# Shaping a minibinder for a Chloroflexota protein

Our target is a dinitrogenase iron-molybdenum cofactor biosynthesis domain-containing protein from a Chloroflexota bacterium, possibly just one domain of it. The site spans strands, neighbouring loops and the end of a helix.

Target sequence: MTELSEKKLIAVGVNLDGHIWEEHLGMAPQFYIYDLTGRLLEKRPNPYGANVKGSKHHGNPKLIVELLPECGVFIARAMGKAGQLKDLGINPVITQAPDPDAAVKRFLGNG

Starting binder, 66 residues forming two helices: SEEEEEEELAALVRVFFSLAQFIQSLGDPGRKAAKKSPEAAKEFREIVRALRKILRKLLAEILKMS

Backbone model:
Amino acid sequence: MTELSEKKLIAVGVNLDGHIWEEHLGMAPQFYIYDLTGRLLEKRPNPYGANVKGSKHHGNPKLIVELLPECGVFIARAMGKAGQLKDLGINPVITQAPDPDAAVKRFLGNG
Amino acid sequence: SEEEEEEELAALVRVFFSLAQFIQSLGDPGRKAAKKSPEAAKEFREIVRALRKILRKLLAEILKMS
């Protein structure tokens, strides 16, 4: 199992209403996972999200990387630990796009 | 070998992600160029367009290998 060859997907921090999560990525209620053609593959709940009662707020990006092992890019409105994500082999991307589909299309060079 | 091909694919994906991220980072310089003149804005857009063409070609090669 080669971790690097499997990090071909793109994760976006998303609110429950389907809009880009407005705060730090690690607190997003869920992640939308896209392939390199811009197709949405999965909506994955975040057990550390702001919407989860009793969830512990995280400054540890390793927990998010472990939740999203298929992803080599994390897209969000905000990120507190971008340098640590880069150390873990992740490309952190900040977006101003209004929704996750637009964010991914812009990142892939289609919009 | 299959192992060598997988390593090459992973490297290409990393380069693709890095290039895509770099192109996105050109938004602020592009806005500054637009404030200076229409000519500067046009030249900057042409550079970004050329980089996006390279990005699309790289993605196409990655998808062929996948």

Every structure here, and every gain or loss in binding, is computed rather than measured. Replacements are always in the binder. Each variant is built on the best design so far, and its replacements are carried forward only if it comes out ahead.

## 1. Positions 17, 24 and 55

The binder's Phe17 nestles among target Lys8, Ile10, Leu36, Gly72, Val73, Asn91 and Phe107, while its Gln24 and Leu55 only graze the surface around target Phe107. Does putting arginine in place of Phe17, asparagine in place of Gln24 and isoleucine in place of Leu55 improve binding?

No, predicted binding is worse, and no reliable bound arrangement emerges. Forcing a charge into a largely nonpolar pocket is the likeliest cause, though the replacements are not tested separately.

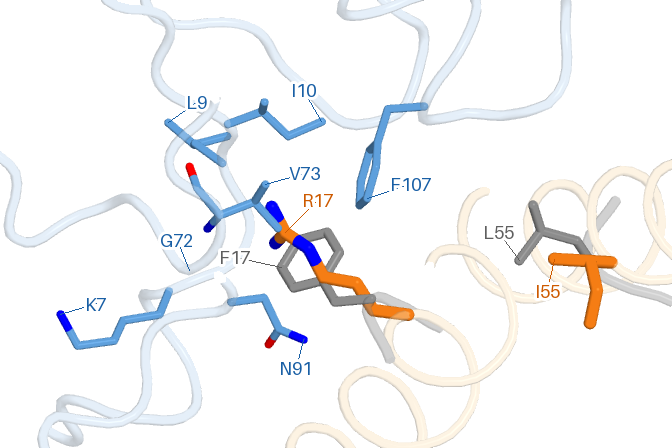
Arginine in place of Phe17 and isoleucine in place of Leu55, overlaid on the earlier pose near target Val73 and Phe107, with old side chains gray, new ones orange and target residues blue. Each close-up shows one of several predicted models, with close polar atoms joined by dashes; some don't hold up in repeat predictions, and the text doesn't count them.

## 2. Positions 9, 17 and 52

Besides Phe17 in its pocket, consider the binder's Leu9, against target Lys8, and Arg52, skimming target Gly109. Is binding preserved, improved or reduced with tryptophan in place of both Leu9 and Phe17, and histidine in place of Arg52?

Reduced, in the prediction, and the binder's placement is uncertain. Tryptophan keeps position 17 aromatic, but its double ring may be too large.

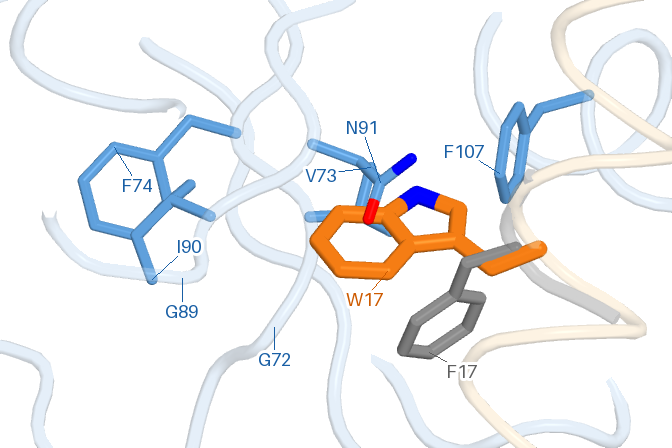
Tryptophan in place of Phe17, overlaid on the earlier pose near target Val73, Asn91 and Phe107.

## 3. Positions 9 and 59

The binder's Leu9 rests on target Lys8, and its Leu59 on target Leu36. Do phenylalanine in place of Leu9 and methionine in place of Leu59 compromise binding?

Yes, modelled binding suffers, leaving no dependable complex to inspect. Both positions stay hydrophobic, which suggests that shape matters for at least one.

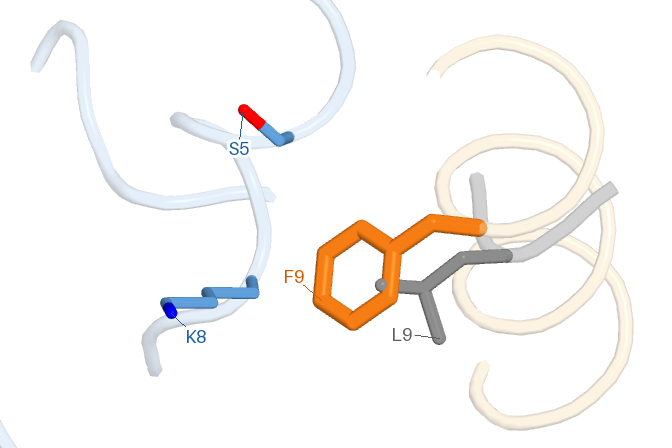
Phenylalanine in place of Leu9, beside target Ser5 and Lys8.

## 4. Positions 14, 29 and 54

The binder's Arg14 brushes target Leu4; its Pro29 and Ile54 have no lasting target contact. Is a variant with isoleucine in place of Arg14, glutamate in place of Pro29 and proline in place of Ile54 predicted to be the better binder?

No, it is predicted to be worse, with no settled position on the target. The old contacts explain little, though proline, lacking a backbone amide hydrogen, might disturb the second helix here.

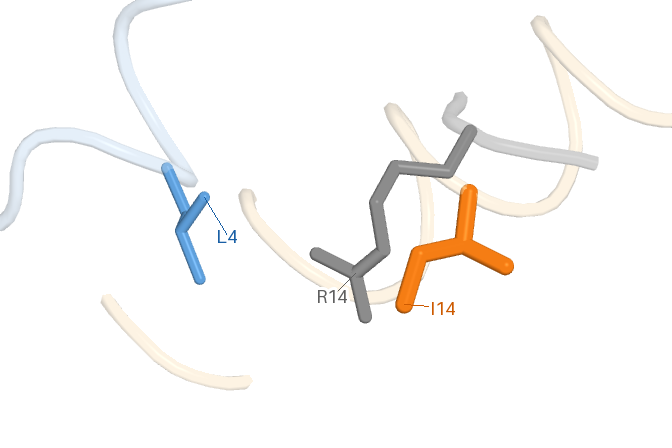
Isoleucine in place of Arg14, overlaid on the earlier pose near target Leu4.

## 5. Positions 14, 21 and 55

The binder's Gln21 hydrogen-bonds to target Asn91 and the backbone of Pro92. Its Arg14 just reaches target Leu4, and its Leu55 skims target Phe107 through Gly109. Put lysine in place of Arg14, glutamate in place of Gln21 and arginine in place of Leu55: which binds more strongly, this variant or the best design so far?

The variant is predicted to be far stronger, and all three replacements are kept. Glu21 forms a salt bridge with target Lys86, hydrogen-bonds to Asn91 and lies against Val93. Arg55 hydrogen-bonds to the backbone of target Phe107, while Lys14 grazes target Gly89. The binder's Leu59 and Leu63 also gain packing on target Leu108 and Leu36, respectively. The new polar links plausibly anchor both helices, but no single replacement can claim the credit.

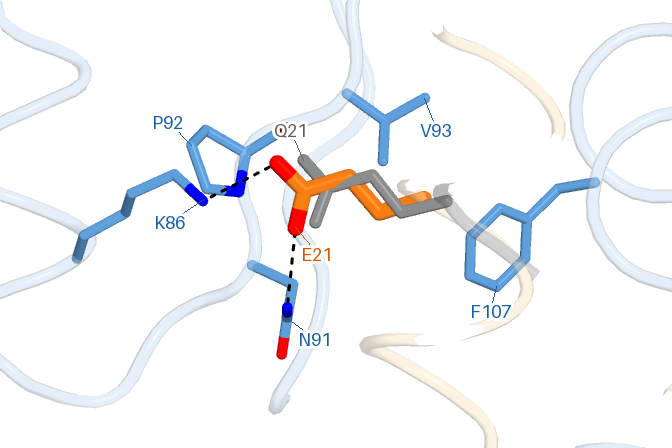
Glutamate in place of Gln21, with target Lys86, Asn91 and Val93.

## 6. Positions 3, 16 and 24

The binder's Phe16 leans on target Leu108, its Gln24 now hydrogen-bonds to the backbone of target Ile94, and its Glu3 has no regular partner. Would binding be better or worse with isoleucine in place of both Glu3 and Gln24, and tryptophan in place of Phe16?

Far worse, by computation, with no trustworthy pose. Isoleucine's side chain cannot hydrogen-bond, and tryptophan may crowd target Leu108.

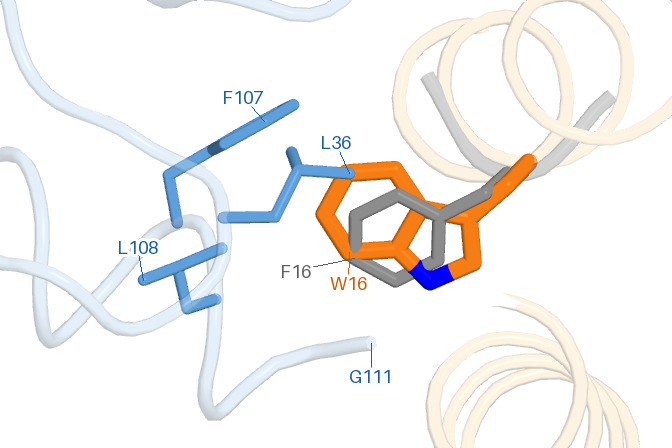
Tryptophan in place of Phe16, near target Leu36, Phe107 and Leu108.

## 7. Positions 18 and 55

The binder's Ser18 hydrogen-bonds to target Asn91, and its Arg55 to the backbone of target Phe107. Does putting arginine in place of Ser18 and leucine in place of Arg55 improve binding?

No, predicted binding is much worse, and the binder cannot be placed reliably. Returning to leucine removes a hydrogen-bond donor, and arginine may be too long for position 18; either could contribute.

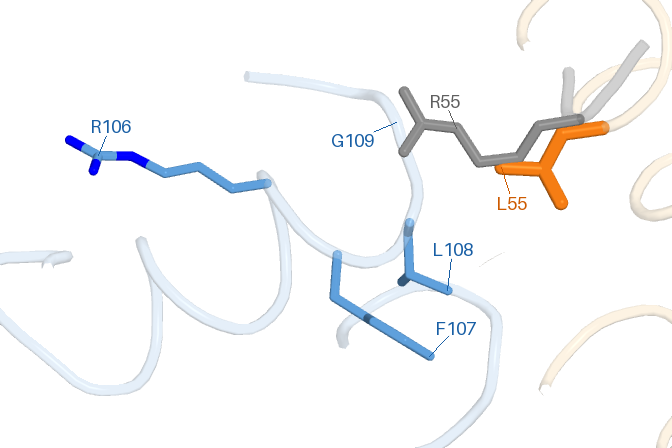
Leucine in place of Arg55, beside target Arg106 through Gly109.

## 8. Positions 13, 31 and 50

The binder's Val13 sits against target Lys8, while its Arg31 and Ala50 make no consistent target contact. Is binding preserved, improved or reduced with isoleucine in place of Val13, glutamate in place of Arg31 and proline in place of Ala50?

Improved, according to the prediction, so all three carry forward. Ile13 keeps target Lys8 and also reaches Leu36, while Glu31 and Pro50 stay out of the interface. Isoleucine's extra carbon probably fills a small gap, although the other two could act through charge or helix shape.

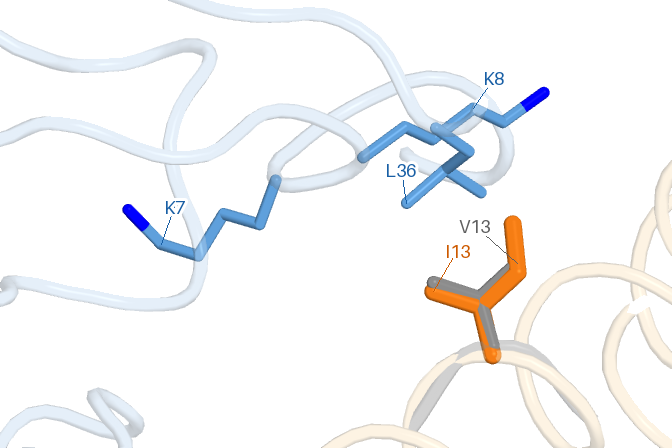
Isoleucine in place of Val13, with target Lys7, Lys8 and Leu36.

## 9. Positions 18, 20 and 55

The binder's Ser18 hydrogen-bonds to target Asn91, its Ala20 lies on target Phe107, and its Arg55 now only brushes target Arg106 through Gly109. Do glutamate in place of Ser18, lysine in place of Ala20 and leucine in place of Arg55 compromise binding?

Yes, severely in the model, which finds no convincing complex. One suspect is lysine, a long charged chain where a methyl group met an aromatic ring, but the others may share the blame.

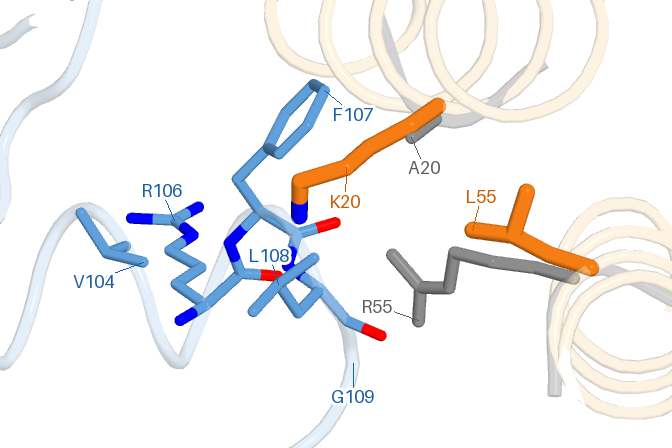
Lysine in place of Ala20 and leucine in place of Arg55, overlaid on the earlier pose near target Arg106, Phe107 and Leu108.

## 10. Positions 9, 17 and 63

The binder's Leu9 now lightly touches target Lys8, its Phe17 fills the pocket, and its Leu63 meets target Leu36. Is a variant with phenylalanine in place of Leu9, glycine in place of Phe17 and lysine in place of Leu63 expected to be the better binder?

No, it is predicted to be far worse, and its pose is unresolved. Glycine would empty the pocket and could loosen the helix, while lysine brings charge to a nonpolar contact.

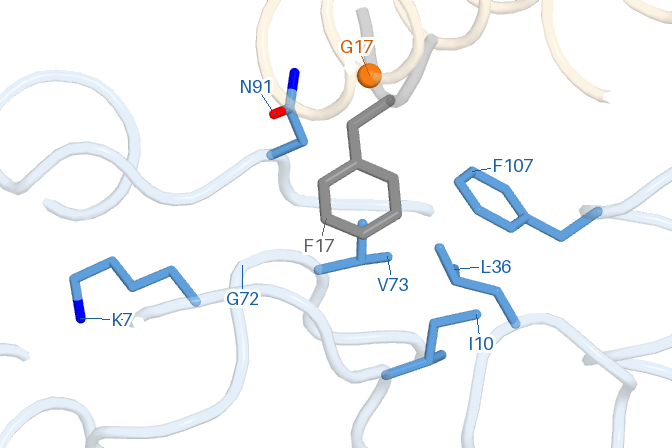
Glycine in place of Phe17, overlaid on the earlier pose near target Leu36, Val73 and Phe107.

## 11. Positions 31 and 55

The binder's Glu31 has no steady target partner, and its Arg55 skims target Arg106 through Gly109. With methionine in place of Glu31 and aspartate in place of Arg55, which binds more strongly, the variant or the best design so far?

The best design so far, by a wide predicted margin. Met31 makes no lasting contact, and Asp55 only grazes target Phe107. A target helix ends here, and its exposed carbonyl oxygens probably suit a positive side chain better than a negative one, though position 31 changes too.

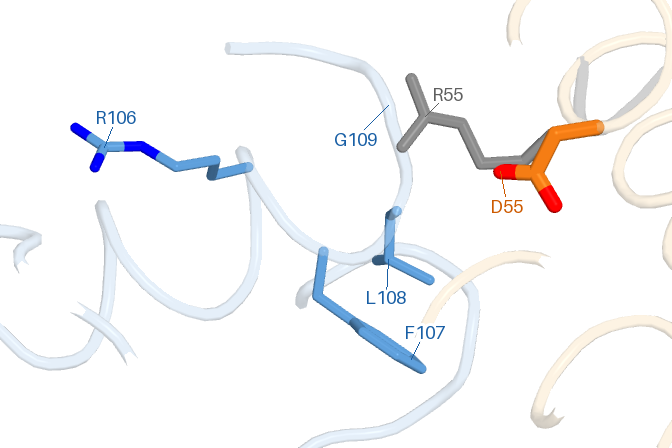
Aspartate in place of Arg55, beside target Arg106 through Gly109.

## 12. Positions 20 and 59

The binder's Ala20 and Leu59 rest on target Phe107 and Leu108, respectively. Would a variant with leucine in place of Ala20 and isoleucine in place of Leu59 bind better or worse?

Much worse, the prediction says, with no well-defined docking. Both replacements are nonpolar, so fit is the likely problem: too much bulk at 20, or branching too near the backbone at 59.

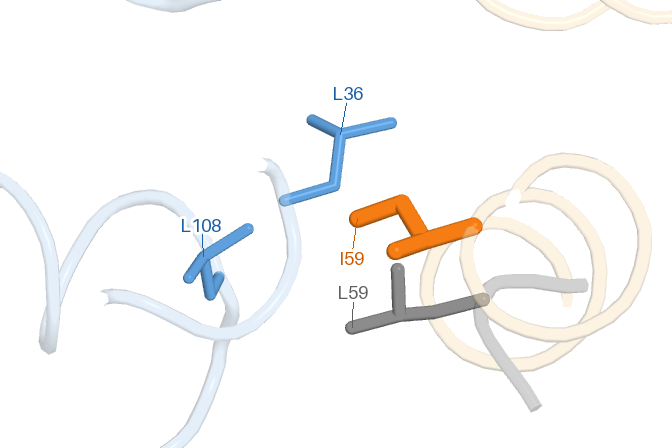
Isoleucine in place of Leu59, with target Leu36 and Leu108.

## 13. Positions 3, 9 and 17

The binder's Glu3 and Leu9 brush target Leu4 and Lys8, respectively, and its Phe17 occupies the pocket. Does putting histidine in place of Glu3, phenylalanine in place of Leu9 and leucine in place of Phe17 improve binding?

No, computed binding is worse. His3 and Phe9 hold no steady contacts. Leu17 keeps target Gly72, Val73 and Phe107 but loses Lys8, Ile10, Leu36 and Asn91, and the binder's Ile13 slips off target Leu36. Leucine seems to fill the pocket only partly.

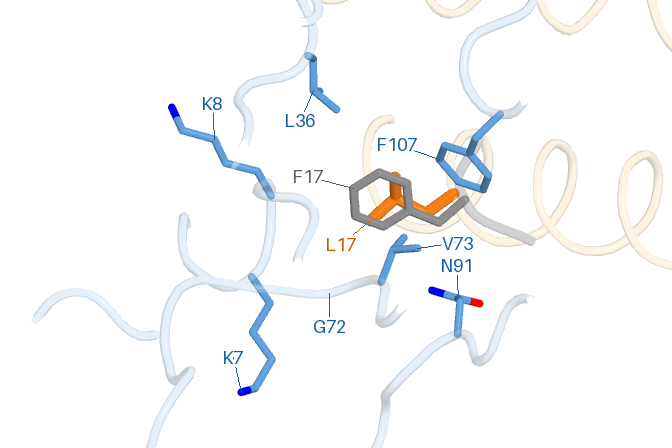
Leucine in place of Phe17, among target Leu36, Gly72, Val73 and Phe107.

## 14. Positions 3, 17 and 59

The binder's Glu3 grazes target Leu4, its Phe17 sits in the pocket, and its Leu59 meets target Leu108. Is binding preserved, improved or reduced with tyrosine in place of both Glu3 and Phe17, and valine in place of Leu59?

Greatly reduced, by prediction, with no credible bound structure. The pocket may have no room or partner for tyrosine's hydroxyl, and valine may fall short of target Leu108.

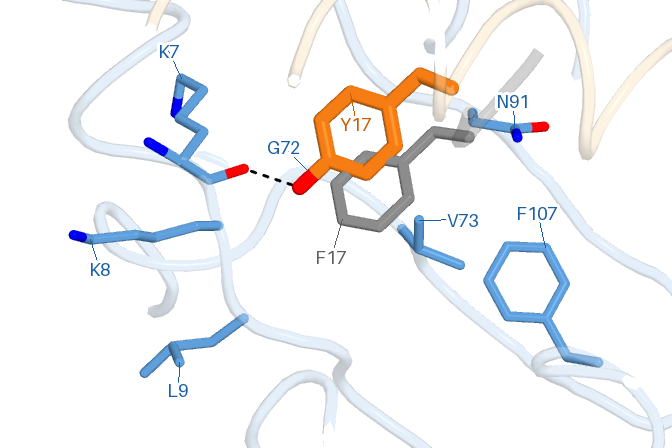
Tyrosine in place of Phe17, near target Gly72, Val73, Asn91 and Phe107.

## 15. Positions 3, 6 and 17

The binder's Glu3 and Glu6 make glancing contact with target Leu4 and Thr2, respectively, away from Phe17's pocket. Do aspartate in place of Glu3, isoleucine in place of Glu6 and leucine in place of Phe17 compromise binding?

Yes, predicted binding weakens. Asp3 and Ile6 find no steady partners, and Leu17 again reaches only target Gly72, Val73 and Phe107. Seeing the same loss with different companions strengthens the inference that leucine underfills this pocket.

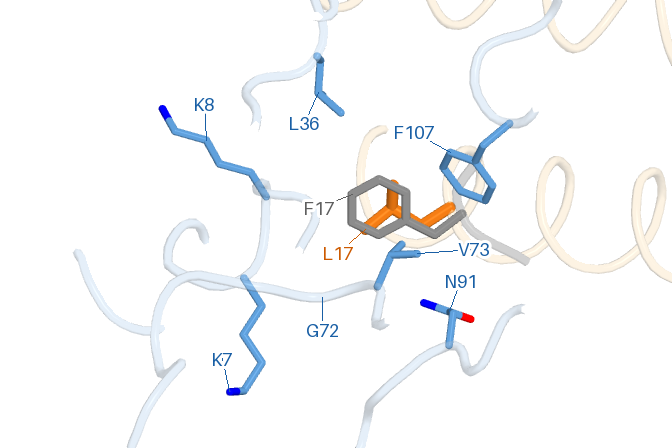
Leucine in place of Phe17, with target Gly72, Val73, Asn91 and Phe107.

## 16. Positions 9, 17 and 21

The binder's Leu9 skims target Lys8, its Phe17 holds the pocket, and its Glu21 lies against target Val93. Is a variant with aspartate in place of Leu9, alanine in place of Phe17 and glutamine in place of Glu21 predicted to be the better binder?

No, it is predicted to be far worse, and its placement is unclear. Alanine would leave a cavity, and glutamine gives up the charge that can pair with target Lys86.

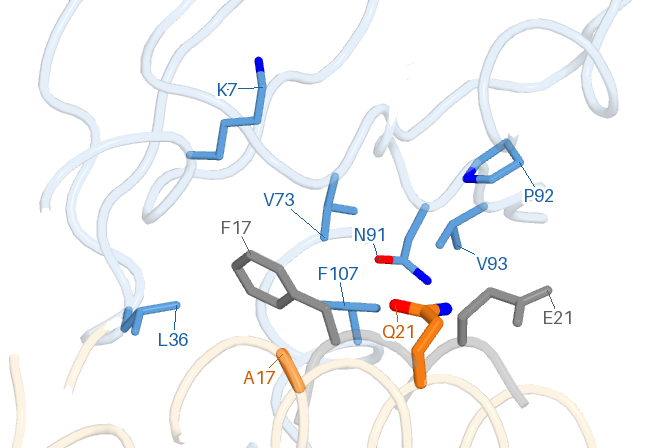
Alanine in place of Phe17 and glutamine in place of Glu21, overlaid on the earlier pose near target Asn91, Val93 and Phe107.

## 17. Positions 16, 20 and 55

The binder's Phe16 and Ala20 cover target Leu108 and Phe107, respectively, and its Arg55 brushes the same stretch. With methionine in place of Phe16, arginine in place of Ala20 and glutamate in place of Arg55, which binds more strongly, the variant or the best design so far?

The best design so far is predicted to be much stronger; the variant has no secure pose. Crowding at 20, negative charge at 55 and the lost ring at 16 could each contribute.

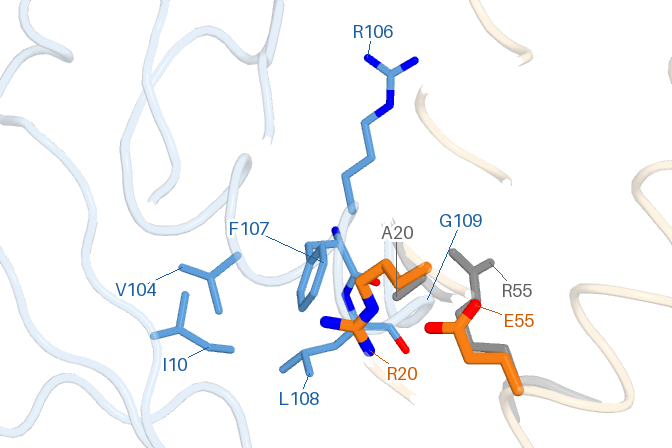
Arginine in place of Ala20 and glutamate in place of Arg55, overlaid on the earlier pose near target Arg106, Phe107 and Leu108.

## 18. Positions 18 and 41

The binder's Ser18 hydrogen-bonds to target Asn91, and its Ala41 has no lasting target contact. Would a variant with aspartate in place of Ser18 and glycine in place of Ala41 bind better or worse?

Better, as modelled, and both replacements are kept. Asp18 retains the bond to target Asn91, the binder's Lys14 gains one to the same residue, and Gly41 stays outside the interface. Aspartate may position Lys14, one helical turn away, although a contribution from glycine cannot be excluded.

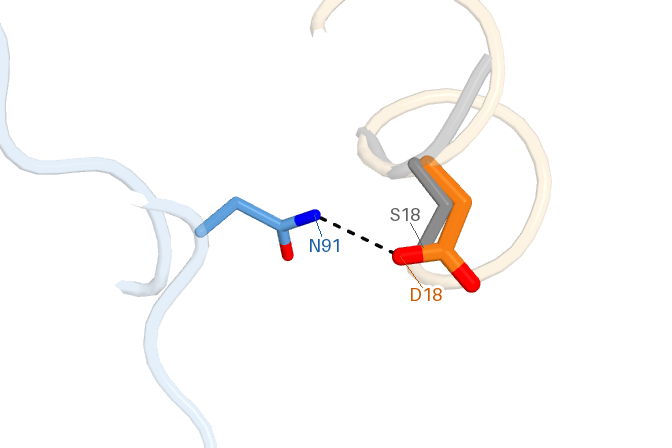
Aspartate in place of Ser18, beside target Asn91.

## 19. Positions 18, 20 and 59

The binder's Asp18 hydrogen-bonds to target Asn91, while its Ala20 and Leu59 lie on target Phe107 and Leu108. Does putting glutamate in place of Asp18, arginine in place of Ala20 and lysine in place of Leu59 improve binding?

No, predicted binding is far worse, with no reliable complex. Long charged chains probably suit that nonpolar patch poorly, and glutamate may overreach target Asn91.

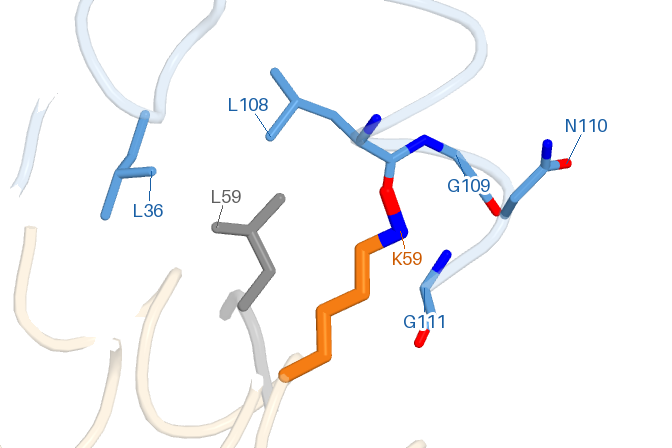
Lysine in place of Leu59, near target Leu36, Leu108 and Gly109.

## What this target wants

The best design overall is variant 18, which also carries the replacements from variants 5 and 8. It is predicted to bind far better than the start, with a confidently modelled interface.

Final sequence: SEEEEEEELAALIKVFFDLAEFIQSLGDPGEKAAKKSPEAGKEFREIVRPLRKIRRKLLAEILKMS

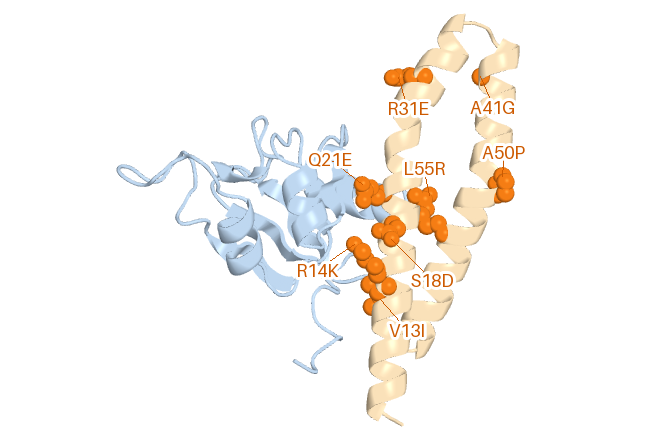
The whole final complex, with the target pale blue, the binder pale orange and side chains that differ from the start as orange spheres.

The predictions favor a closely fitted nonpolar centre. The binder's Phe17 fills the pocket around target Val73 and Phe107, and its small Ala20 lies on that same target ring. Its Ile13 and Leu63 meet target Leu36, and its Phe16 and Leu59 meet target Leu108.

Around that centre, they favor matched polar groups: glutamate at 21 for target Lys86 and Asn91, lysine at 14 and aspartate at 18 for target Asn91, glutamine at 24 for the backbone of target Ile94, and arginine at 55 for the helix end, where it bonds to the backbone of target Arg106 in the final model. At the edge, the binder's Glu6 pairs with target Lys8, and its Ala10 rests on target Leu4.

The predictions disfavor smaller, larger or more polar residues at 17, bulk at 20, leucine or an acid at 55, and departures from leucine at 59. Because every variant combines replacements, each of these preferences remains an inference.